# A nanobody against sporulation protein YabP

## The starting design

The target is the sporulation protein YabP from Oscillospiraceae, and the binder is a nanobody of 125 residues. All structures and outcomes here are predictions of the interface, with no experiment behind them. Residues are numbered sequentially along each chain, without an antibody numbering scheme.

Target sequence: MEEEKRHFITMENREKLTITEVEDVESFDEEKVVVYTSMGTMTVIGSEFRIHKLNVEDGQLVIEGEIDEIKYSQTRETSNQGGFFSRLFQ

Starting nanobody: QVQLQESGGGLVQPGGSLRLSCAASGLGFVILAIGWFRQAPGKEREFVAMIRFIRDRTDYADSVKGRFTISRDNGKNTVYLQMDSLKPEDTAVYYCAAPYVGINTPIKDGLLASWGQGTQVTVSS

Predicted structure:
């Protein structure tokens, strides 16, 4: 039986957030996480963030902290491809 | 704390080939991509190619498309740059670079990056 890849998020106690189908990472800090997913750009706002797991093989990200807001925005605009490398060059 | 080691540089005639390797190591980190950059004497460092580890997506500078191929060992943190049809204009020091994130540590640092020390590629008759 063929499995279909799907984007899911699972949140436990507003302290642990699991995100699937992550395609790239835009930015991480202790209050804000921005990632690109198959369903758009996802912004997570909160506090005391740390990365519990990032599996690059299946695109799974698990963050821990206090989660206040989860927001999707439109898919990458012009030049979003350069997120990581843009910061390396600056 | 991610450490990168380049290898495979050398002297080659025009039209020849070289294969560069970049091996990444480090405990407690996840590497997001490895890219290659080059710098010729008197010039600015320029992007050459990259492979993103999530979904193994590749990108190339226009000047090397069709001649260079970036690839990755499956499940490993070693990346190769196959350079074919080399020209004198490809002469440069080649650096690999890797953005990465720490696991279970405060994200005070945000995205981190490591650079290799560089490997010389010389294309000359």
């Amino acid at each position: 039986m063929e499995e279909e890849k799907r984007h899911f998020i699972t949140m436990e106690n507003r302290e642990k957030l699991t995100i699937t189908e992550v395609e790239d990472v835009e930015s991480f800090d202790e209050e804000k996480v921005v990632v690109y997913t198959s369903m758009g750009t996802m912004t997570v706002i909160g506090s005391e963030f740390r990365i519990h797991k990032l599996n690059v093989e299946d695109g799974q990200l698990v963050i821990e902290g206090e989660i206040d807001e989860i927001k999707y925005s439109q898919t990458r605009e012009t030049s979003n491809q350069g997120g990581f490398f843009s910061r390396l060059f600056q | 704390q991610v450490q990168l080691q380049e290898s495979g540089g050398g002297l080659v005639q025009p039209g020849g080939s070289l294969r560069l390797s970049c091996a990444a190591s480090g405990l407690g980190f996840v590497i997001l991509a490895i890219g290659w950059f080059r710098q010729a004497p008197g010039k600015e460092r320029e992007f050459v190619a990259m492979i993103r580890f999530i979904r193994d997506r590749t990108d190339y500078a226009d000047s090397v498309k069709g001649r260079f191929t970036i690839s990755r060992d499956n499940g490993k943190n070693t990346v190769y740059l196959q350079m074919d049809s080399l020209k004198p204009e490809d002469t440069a020091v080649y650096y690999c670079a890797a953005p990465y994130v720490g696991i279970n540590t405060p994200i005070k640092d945000g995205l981190l990056a490591s650079w290799g020390q560089g490997t010389q590629v010389t294309v000359s008759s």

CDR2 sits against an acidic target strand, where binder Arg52 and Arg57 pair with Asp24, and Arg55 with Glu23. CDR3 lies along the target's Phe49 to His52. The target's C-terminal helix rests its Phe84, Phe85, Leu88 and Phe89 against the loops and framework. Each variant is built on the best design so far, the incumbent, and compared with it.

## CDR3 and the target strands

The first variant is V101I/I107G. Binder Val101 packs against target Ile51, while Ile107 lies among the target's Phe28, Asp29, Phe49, Arg50 and Ile51. The pair ranks better and becomes the incumbent. Ile101 keeps the Ile51 contact, and Gly107 forms a backbone hydrogen bond with target Phe49. Binder Leu111 reaches target Ser27, and Arg57 loses its salt bridge. Removing bulk may let the backbones approach, though neither change is tested alone.

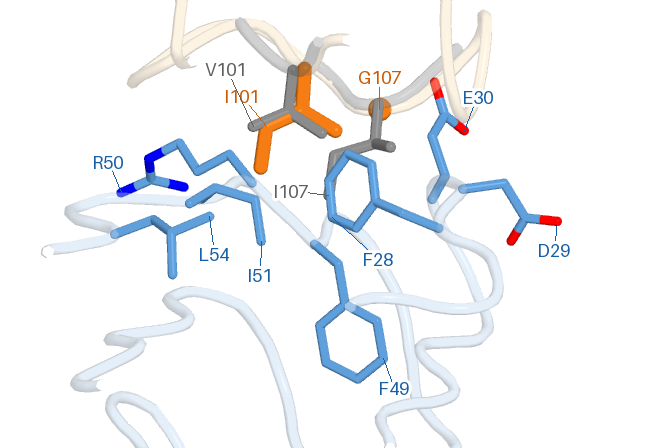
V101I/I107G beside target Phe28, Phe49 and Ile51, with old side chains gray, new ones orange and target residues blue. Each close-up shows one of several predicted models, with close polar atoms joined by dashes; a bond that most other predictions lack is treated as absent in the text.

## CDR1, CDR2 and their surroundings

In D59S/A97I, binder Asp59 starts out hydrogen-bonded to target Asn80 and the Gln81 backbone, and Ala97 grazes target Phe85. The variant is expected to be a weaker binder. Ser59 finds no lasting partner, while Ile97 meets target Leu88. Either the lost polar contacts or the added bulk beside the helix could be responsible.

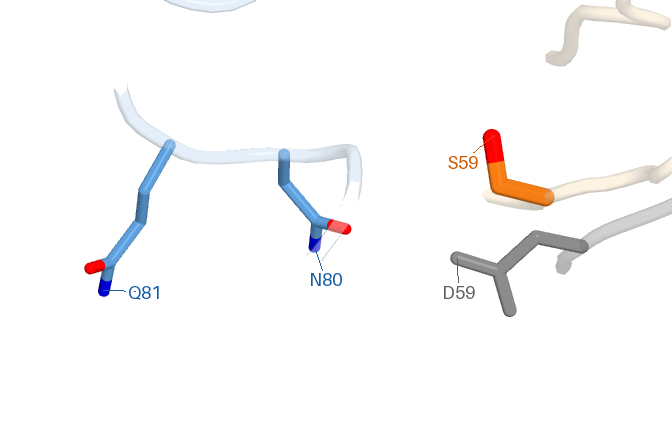
D59S with target Asn80 and Gln81.

I34K replaces a CDR1 residue that only brushes target Phe85. By the model, this variant is far less likely to bind. Lys34 has no steady contact, and the binder loses packing against target Asn80, Gln81 and Lys53. Position 34 usually points into a nanobody's core, so a charge here probably disturbs the support for the loops.

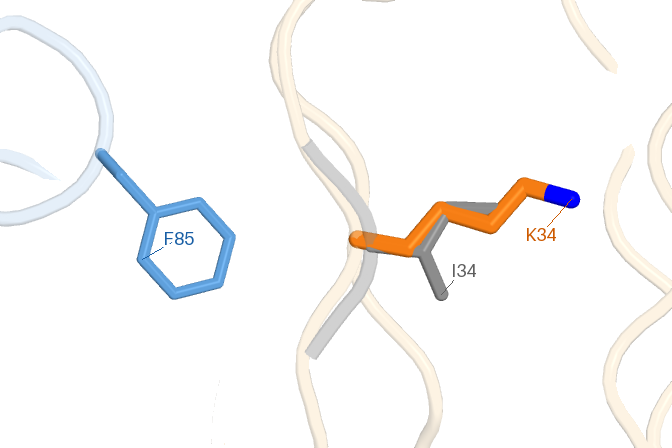
I34K near target Phe85.

A33I/R52Q alters binder Ala33, which rests on target Phe85, and Arg52, the partner of target Asp24. It ranks far worse. Ile33 still meets Phe85, and Gln52 hydrogen-bonds to Asp24 and the target's Glu23 backbone, but the salt bridge is gone, as is the packing of binder Trp115 on target Phe89. Lost charge pairing is a plausible cause, as is crowding at 33.

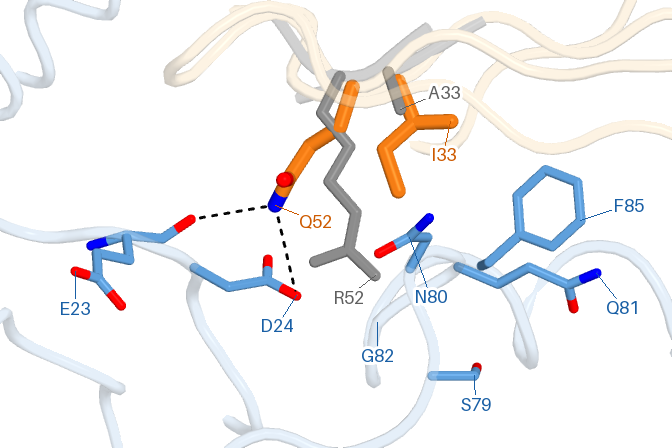
A33I/R52Q with target Glu23, Asp24 and Phe85.

I31T/R57N involves binder Ile31, at the edge of target Val56, and Arg57, now without a steady partner. The pair is predicted to be strongly deleterious. Thr31 and Asn57 touch about as little as their predecessors, although packing on target Ser27, Asn80 and Gln81 disappears elsewhere. The local contacts do not explain the drop.

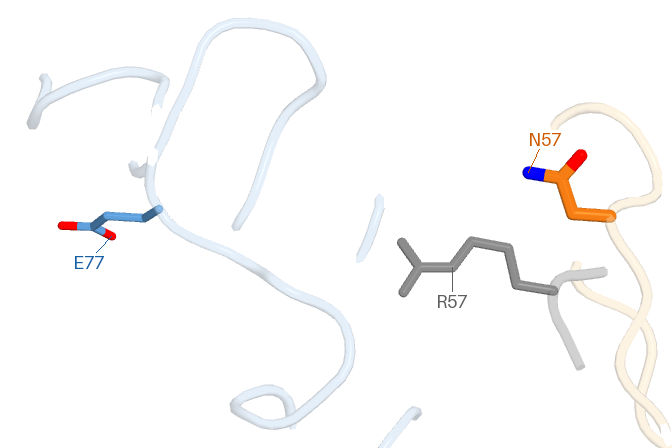
R57N near target Glu77.

L32A/I103M changes two hydrophobic binder residues: Leu32 lies on target Val25 and Phe84, and Ile103 on target His52 and Lys53. The variant ranks far worse. The model cannot place it reliably, so there are no new contacts to read. A cavity at 32 or a more flexible chain at 103 might each loosen the fit.

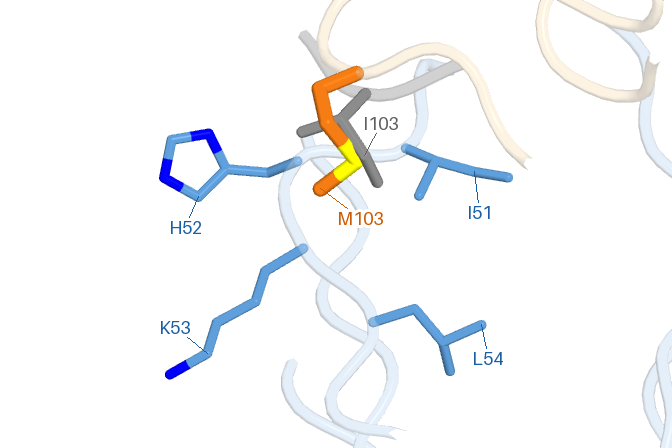
I103M with target Ile51, His52, Lys53 and Leu54.

R57G/G107D replaces the unpartnered binder Arg57 and the glycine bonded to the target's Phe49 backbone. It is expected to be a much weaker binder. Neither new residue holds a contact, and packing on target Val56 and Ser27 is lost too. Aspartate may be repelled by the target's nearby Asp29 and Glu30, but R57G could also contribute.

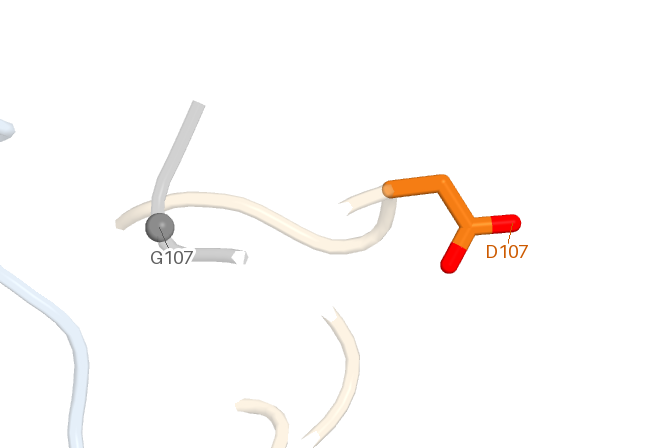
G107D, with the old binder laid onto the new pose and no target residue close enough to draw.

I31P acts alone on the CDR1 residue that skims target Val56. It is far less likely to bind, by the model, and no trustworthy pose emerges. Proline restricts the backbone and may distort CDR1. Since the threonine variant also fared badly, Ile31 may help shape the loop.

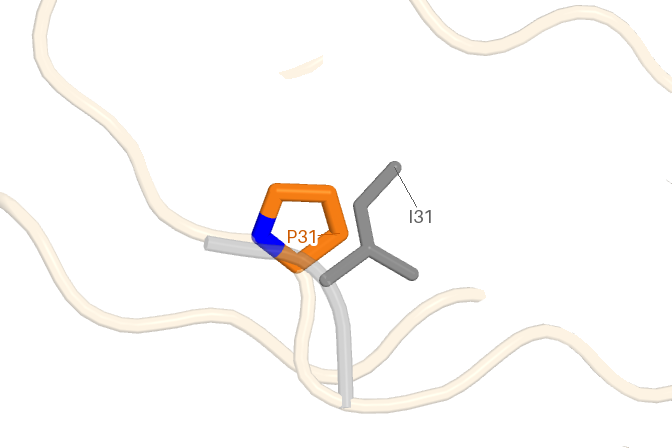
I31P, with no target residue near enough to be shown.

## Side chains around the central contacts

G107R returns to the CDR3 glycine paired with target Phe49. The change is predicted to be deleterious. Arg107 makes its backbone hydrogen bond with target Glu30 instead. Of the residues tried here, only glycine pairs with Phe49, suggesting that a side chain obstructs that approach.

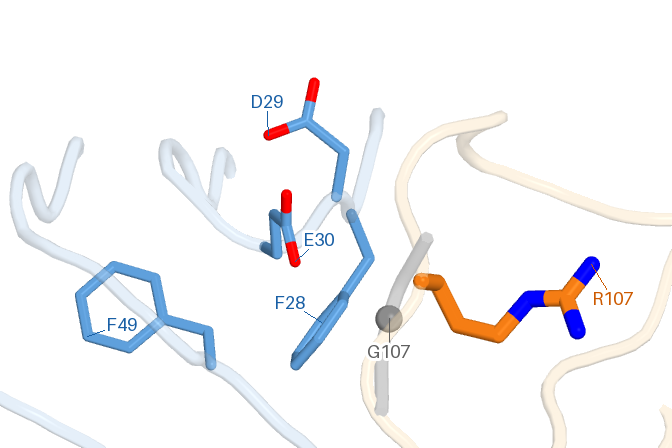
G107R with target Phe28, Asp29, Glu30 and Phe49.

D59E lengthens the binder acid that hydrogen-bonds to target Asn80 and Gln81. It ranks about the same, and the incumbent stays. Glu59 gives up those bonds and merely brushes Gln81. They therefore seem dispensable, and their loss is an unlikely sole explanation for D59S/A97I.

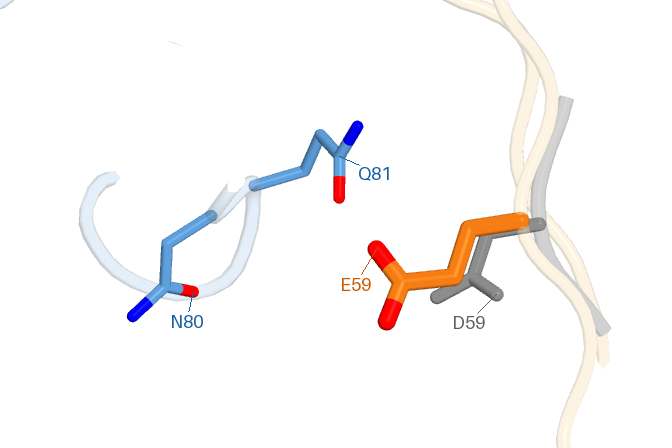
D59E beside target Asn80 and Gln81.

G102V adds a side chain where CDR3 just reaches target Ile51. The change is predicted to be neutral and is not kept. Val102 has no lasting contact, so there appears to be room here but little to gain from filling it.

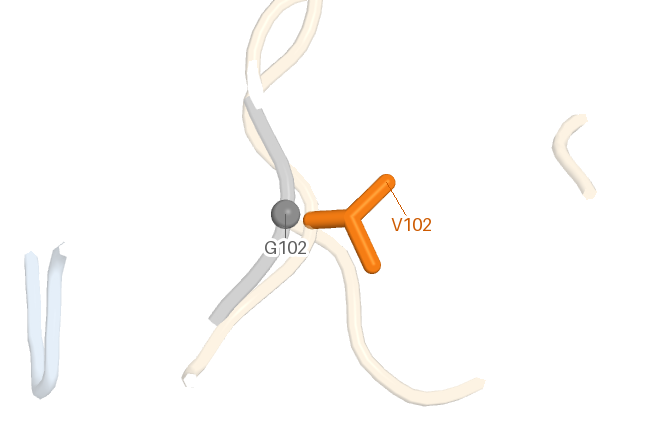
G102V, with no target residue within drawing distance.

R52W puts an aromatic ring in place of the binder arginine paired with target Asp24. The variant is expected to be a weaker binder. Trp52 packs against target Phe84 and Phe85, while binder Ile54 loses target Val22. The new hydrophobic contacts apparently do not repay the salt bridge.

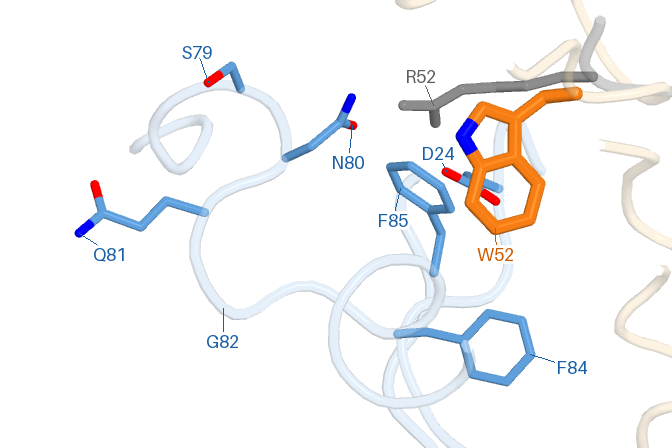
R52W among target Asp24, Phe84 and Phe85.

## The target helix and neighbouring strands

P99R replaces a CDR3 proline that sits against target Phe84, Phe85 and Leu88. By the model, it is more likely to bind, and it becomes the incumbent. Arg99 hydrogen-bonds to the backbones of target Val25, Glu26 and Leu88, and packs on Leu88 and Phe89. Arginine probably suits the site because its long stem can lie against the helix while its tip links backbone carbonyls from both strand and helix.

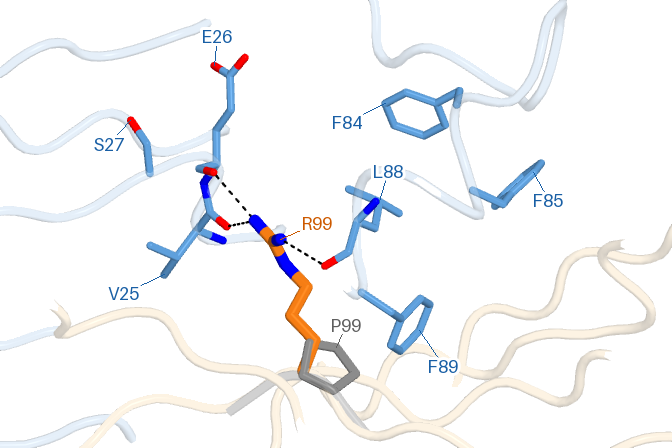
P99R with target Val25, Glu26, Leu88 and Phe89.

A33V enlarges the CDR1 alanine, which now lightly touches target Phe89. The ranking is essentially unchanged, so alanine stays. Val33 packs on Phe89, but binder Arg55 also comes near the like-charged target Lys5. Modest extra bulk seems tolerated without a net benefit.

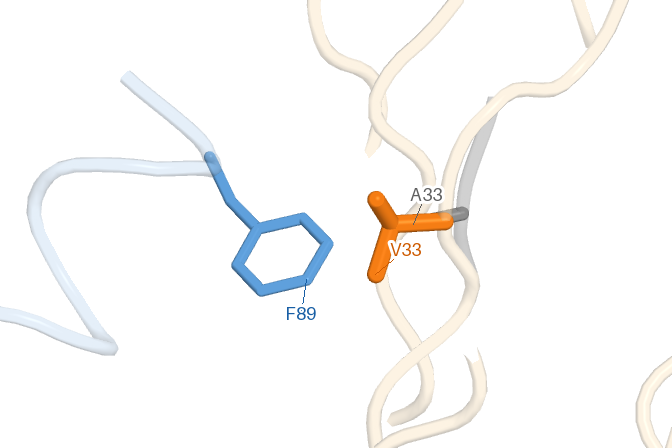
A33V beside target Phe89.

N104D changes a CDR3 residue that pairs with the target's Ile51 backbone and hydrogen-bonds to His52. It is predicted to be beneficial and is carried forward. Asp104 keeps both bonds and adds packing on His52, while binder Ala33 settles onto target Phe89. A carboxylate may be a better partner for the histidine, enough to outweigh the like charge of nearby target Glu64.

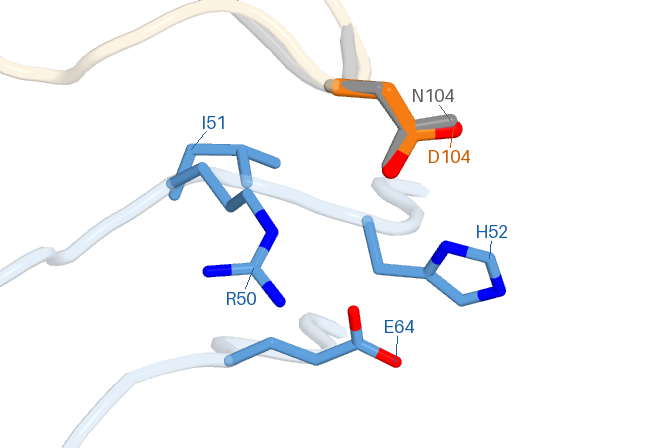
N104D with target Arg50, Ile51, His52 and Glu64.

R52N shortens and neutralizes the binder's partner for target Asp24. It ranks worse. Asn52 still hydrogen-bonds to Asp24, and helix contacts shift toward target Phe84, with some to Ser86, Leu88 and Phe89 lost. Glutamine, tryptophan and asparagine all give up the salt bridge, which points to a need for positive charge here.

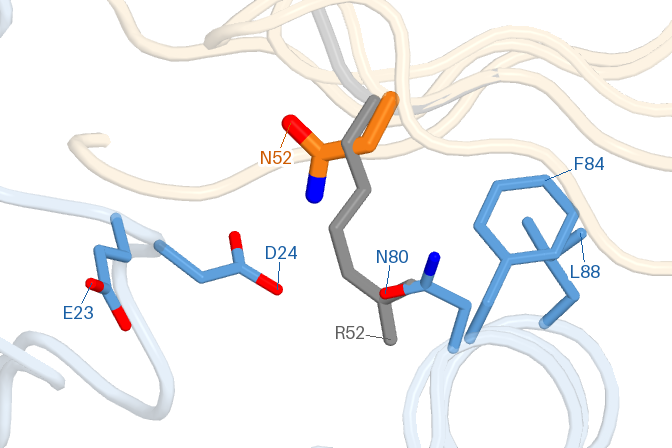
R52N with target Glu23, Asp24 and Phe84.

## Along the CDR3 loop

I101W enlarges the binder residue lying on target Ile51 and Leu54. It is expected to be a much weaker binder. Trp101 keeps both contacts and adds target Val25, yet the salt bridges from binder Arg55 to target Glu23 and from Arg72 to target Glu57 break. The ring probably overfills a site suited to smaller aliphatic residues and shifts the nanobody.

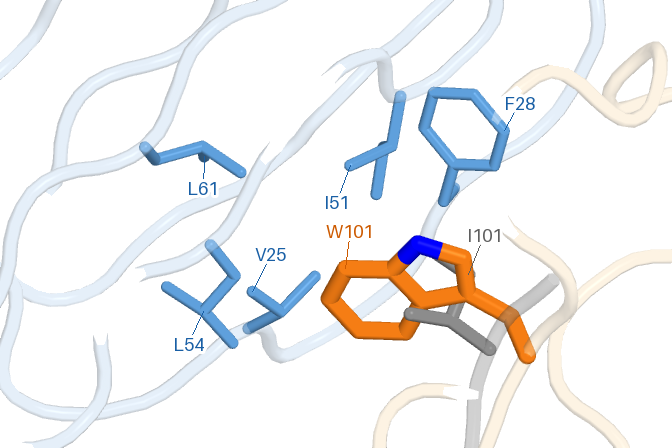
I101W among target Val25, Phe28, Ile51 and Leu54.

I34M/P106I alters binder Ile34 and Pro106, which graze target Phe89 and Phe49 respectively. The pair is less likely to bind, by the model. Met34 brushes target Phe85 and Ile106 packs on target Glu48, while helix contacts rearrange and binder Leu32 leaves target Leu54. Altered core packing or a less rigid CDR3 could account for this.

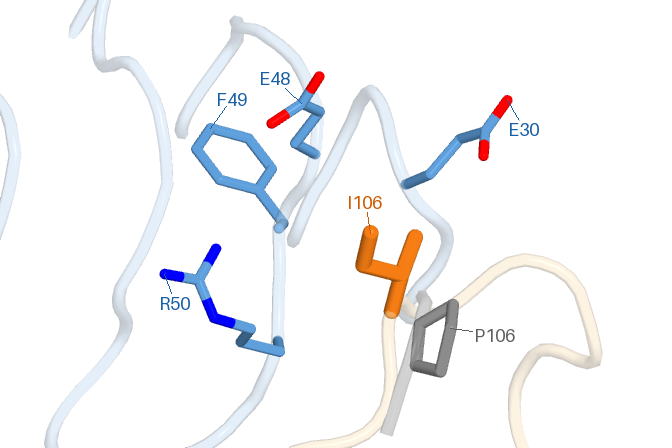
P106I with target Glu30, Glu48, Phe49 and Arg50.

G102E/G110S replaces two CDR3 glycines in marginal contact with target Ile51 and Phe28 respectively. It ranks far worse. Ser110 gains a backbone hydrogen bond and packing with Phe28, while Glu102 still only skims Ile51. Binder Ile103 and Asp104 lose packing on target Lys53 and His52, suggesting a displaced loop. Because valine was tolerated at 102, the new charge or the serine at 110 is a likelier cause than simply losing Gly102.

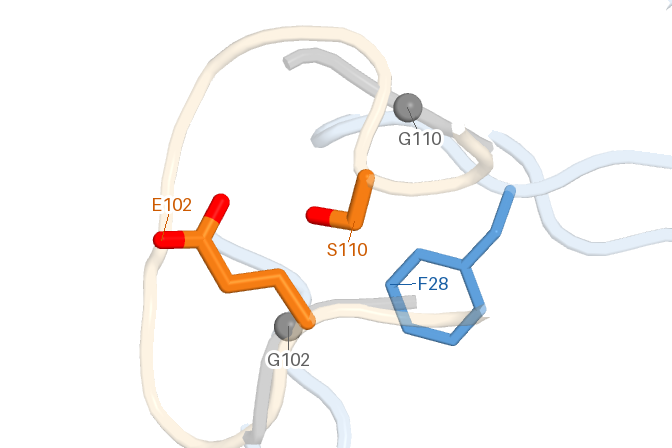
G102E/G110S near target Phe28.

## The assembled interface

The best design carries P99R/V101I/N104D/I107G, all in CDR3. It ranks far better than the start, and its interface is predicted with confidence.

Final nanobody: QVQLQESGGGLVQPGGSLRLSCAASGLGFVILAIGWFRQAPGKEREFVAMIRFIRDRTDYADSVKGRFTISRDNGKNTVYLQMDSLKPEDTAVYYCAARYIGIDTPGKDGLLASWGQGTQVTVSS

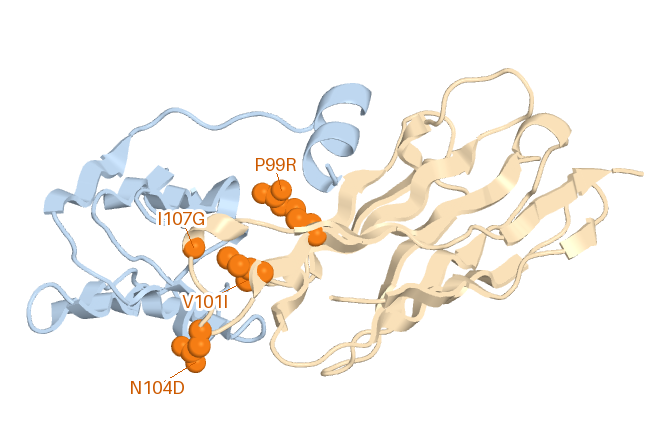
The whole final complex, with the target pale blue, the binder pale orange and side chains that differ from the start as orange spheres.

## What the target wants from a binder

The predictions favor a CDR3 that pairs backbone to backbone with target Phe49 and Ile51. This goes with glycine at binder position 107, aspartate at 104 beside target His52, and medium-sized aliphatic residues at 101 and 103 over target Ile51 to Leu54.

At the target helix, they favor arginine at binder position 99, linking Leu88 to the Val25 and Glu26 backbone. Around it, the binder's Ala33, Phe37, Phe47, Met50 and Trp115 provide a hydrophobic surface for target Phe85, Leu88 and Phe89. The acidic target strand calls for positive charge, most clearly binder Arg52 opposite Asp24. Binder Arg55 and Arg72 also form salt bridges in the model, though neither was varied.

The predictions argue against neutral replacements for binder Arg52, tryptophan at 101, side chains at 107, lysine at 34 and proline at 31. Conservative or small changes at 33, 59 and 102 make little difference. New contacts alone are a poor guide, since several variants gain them while losing others and rank worse.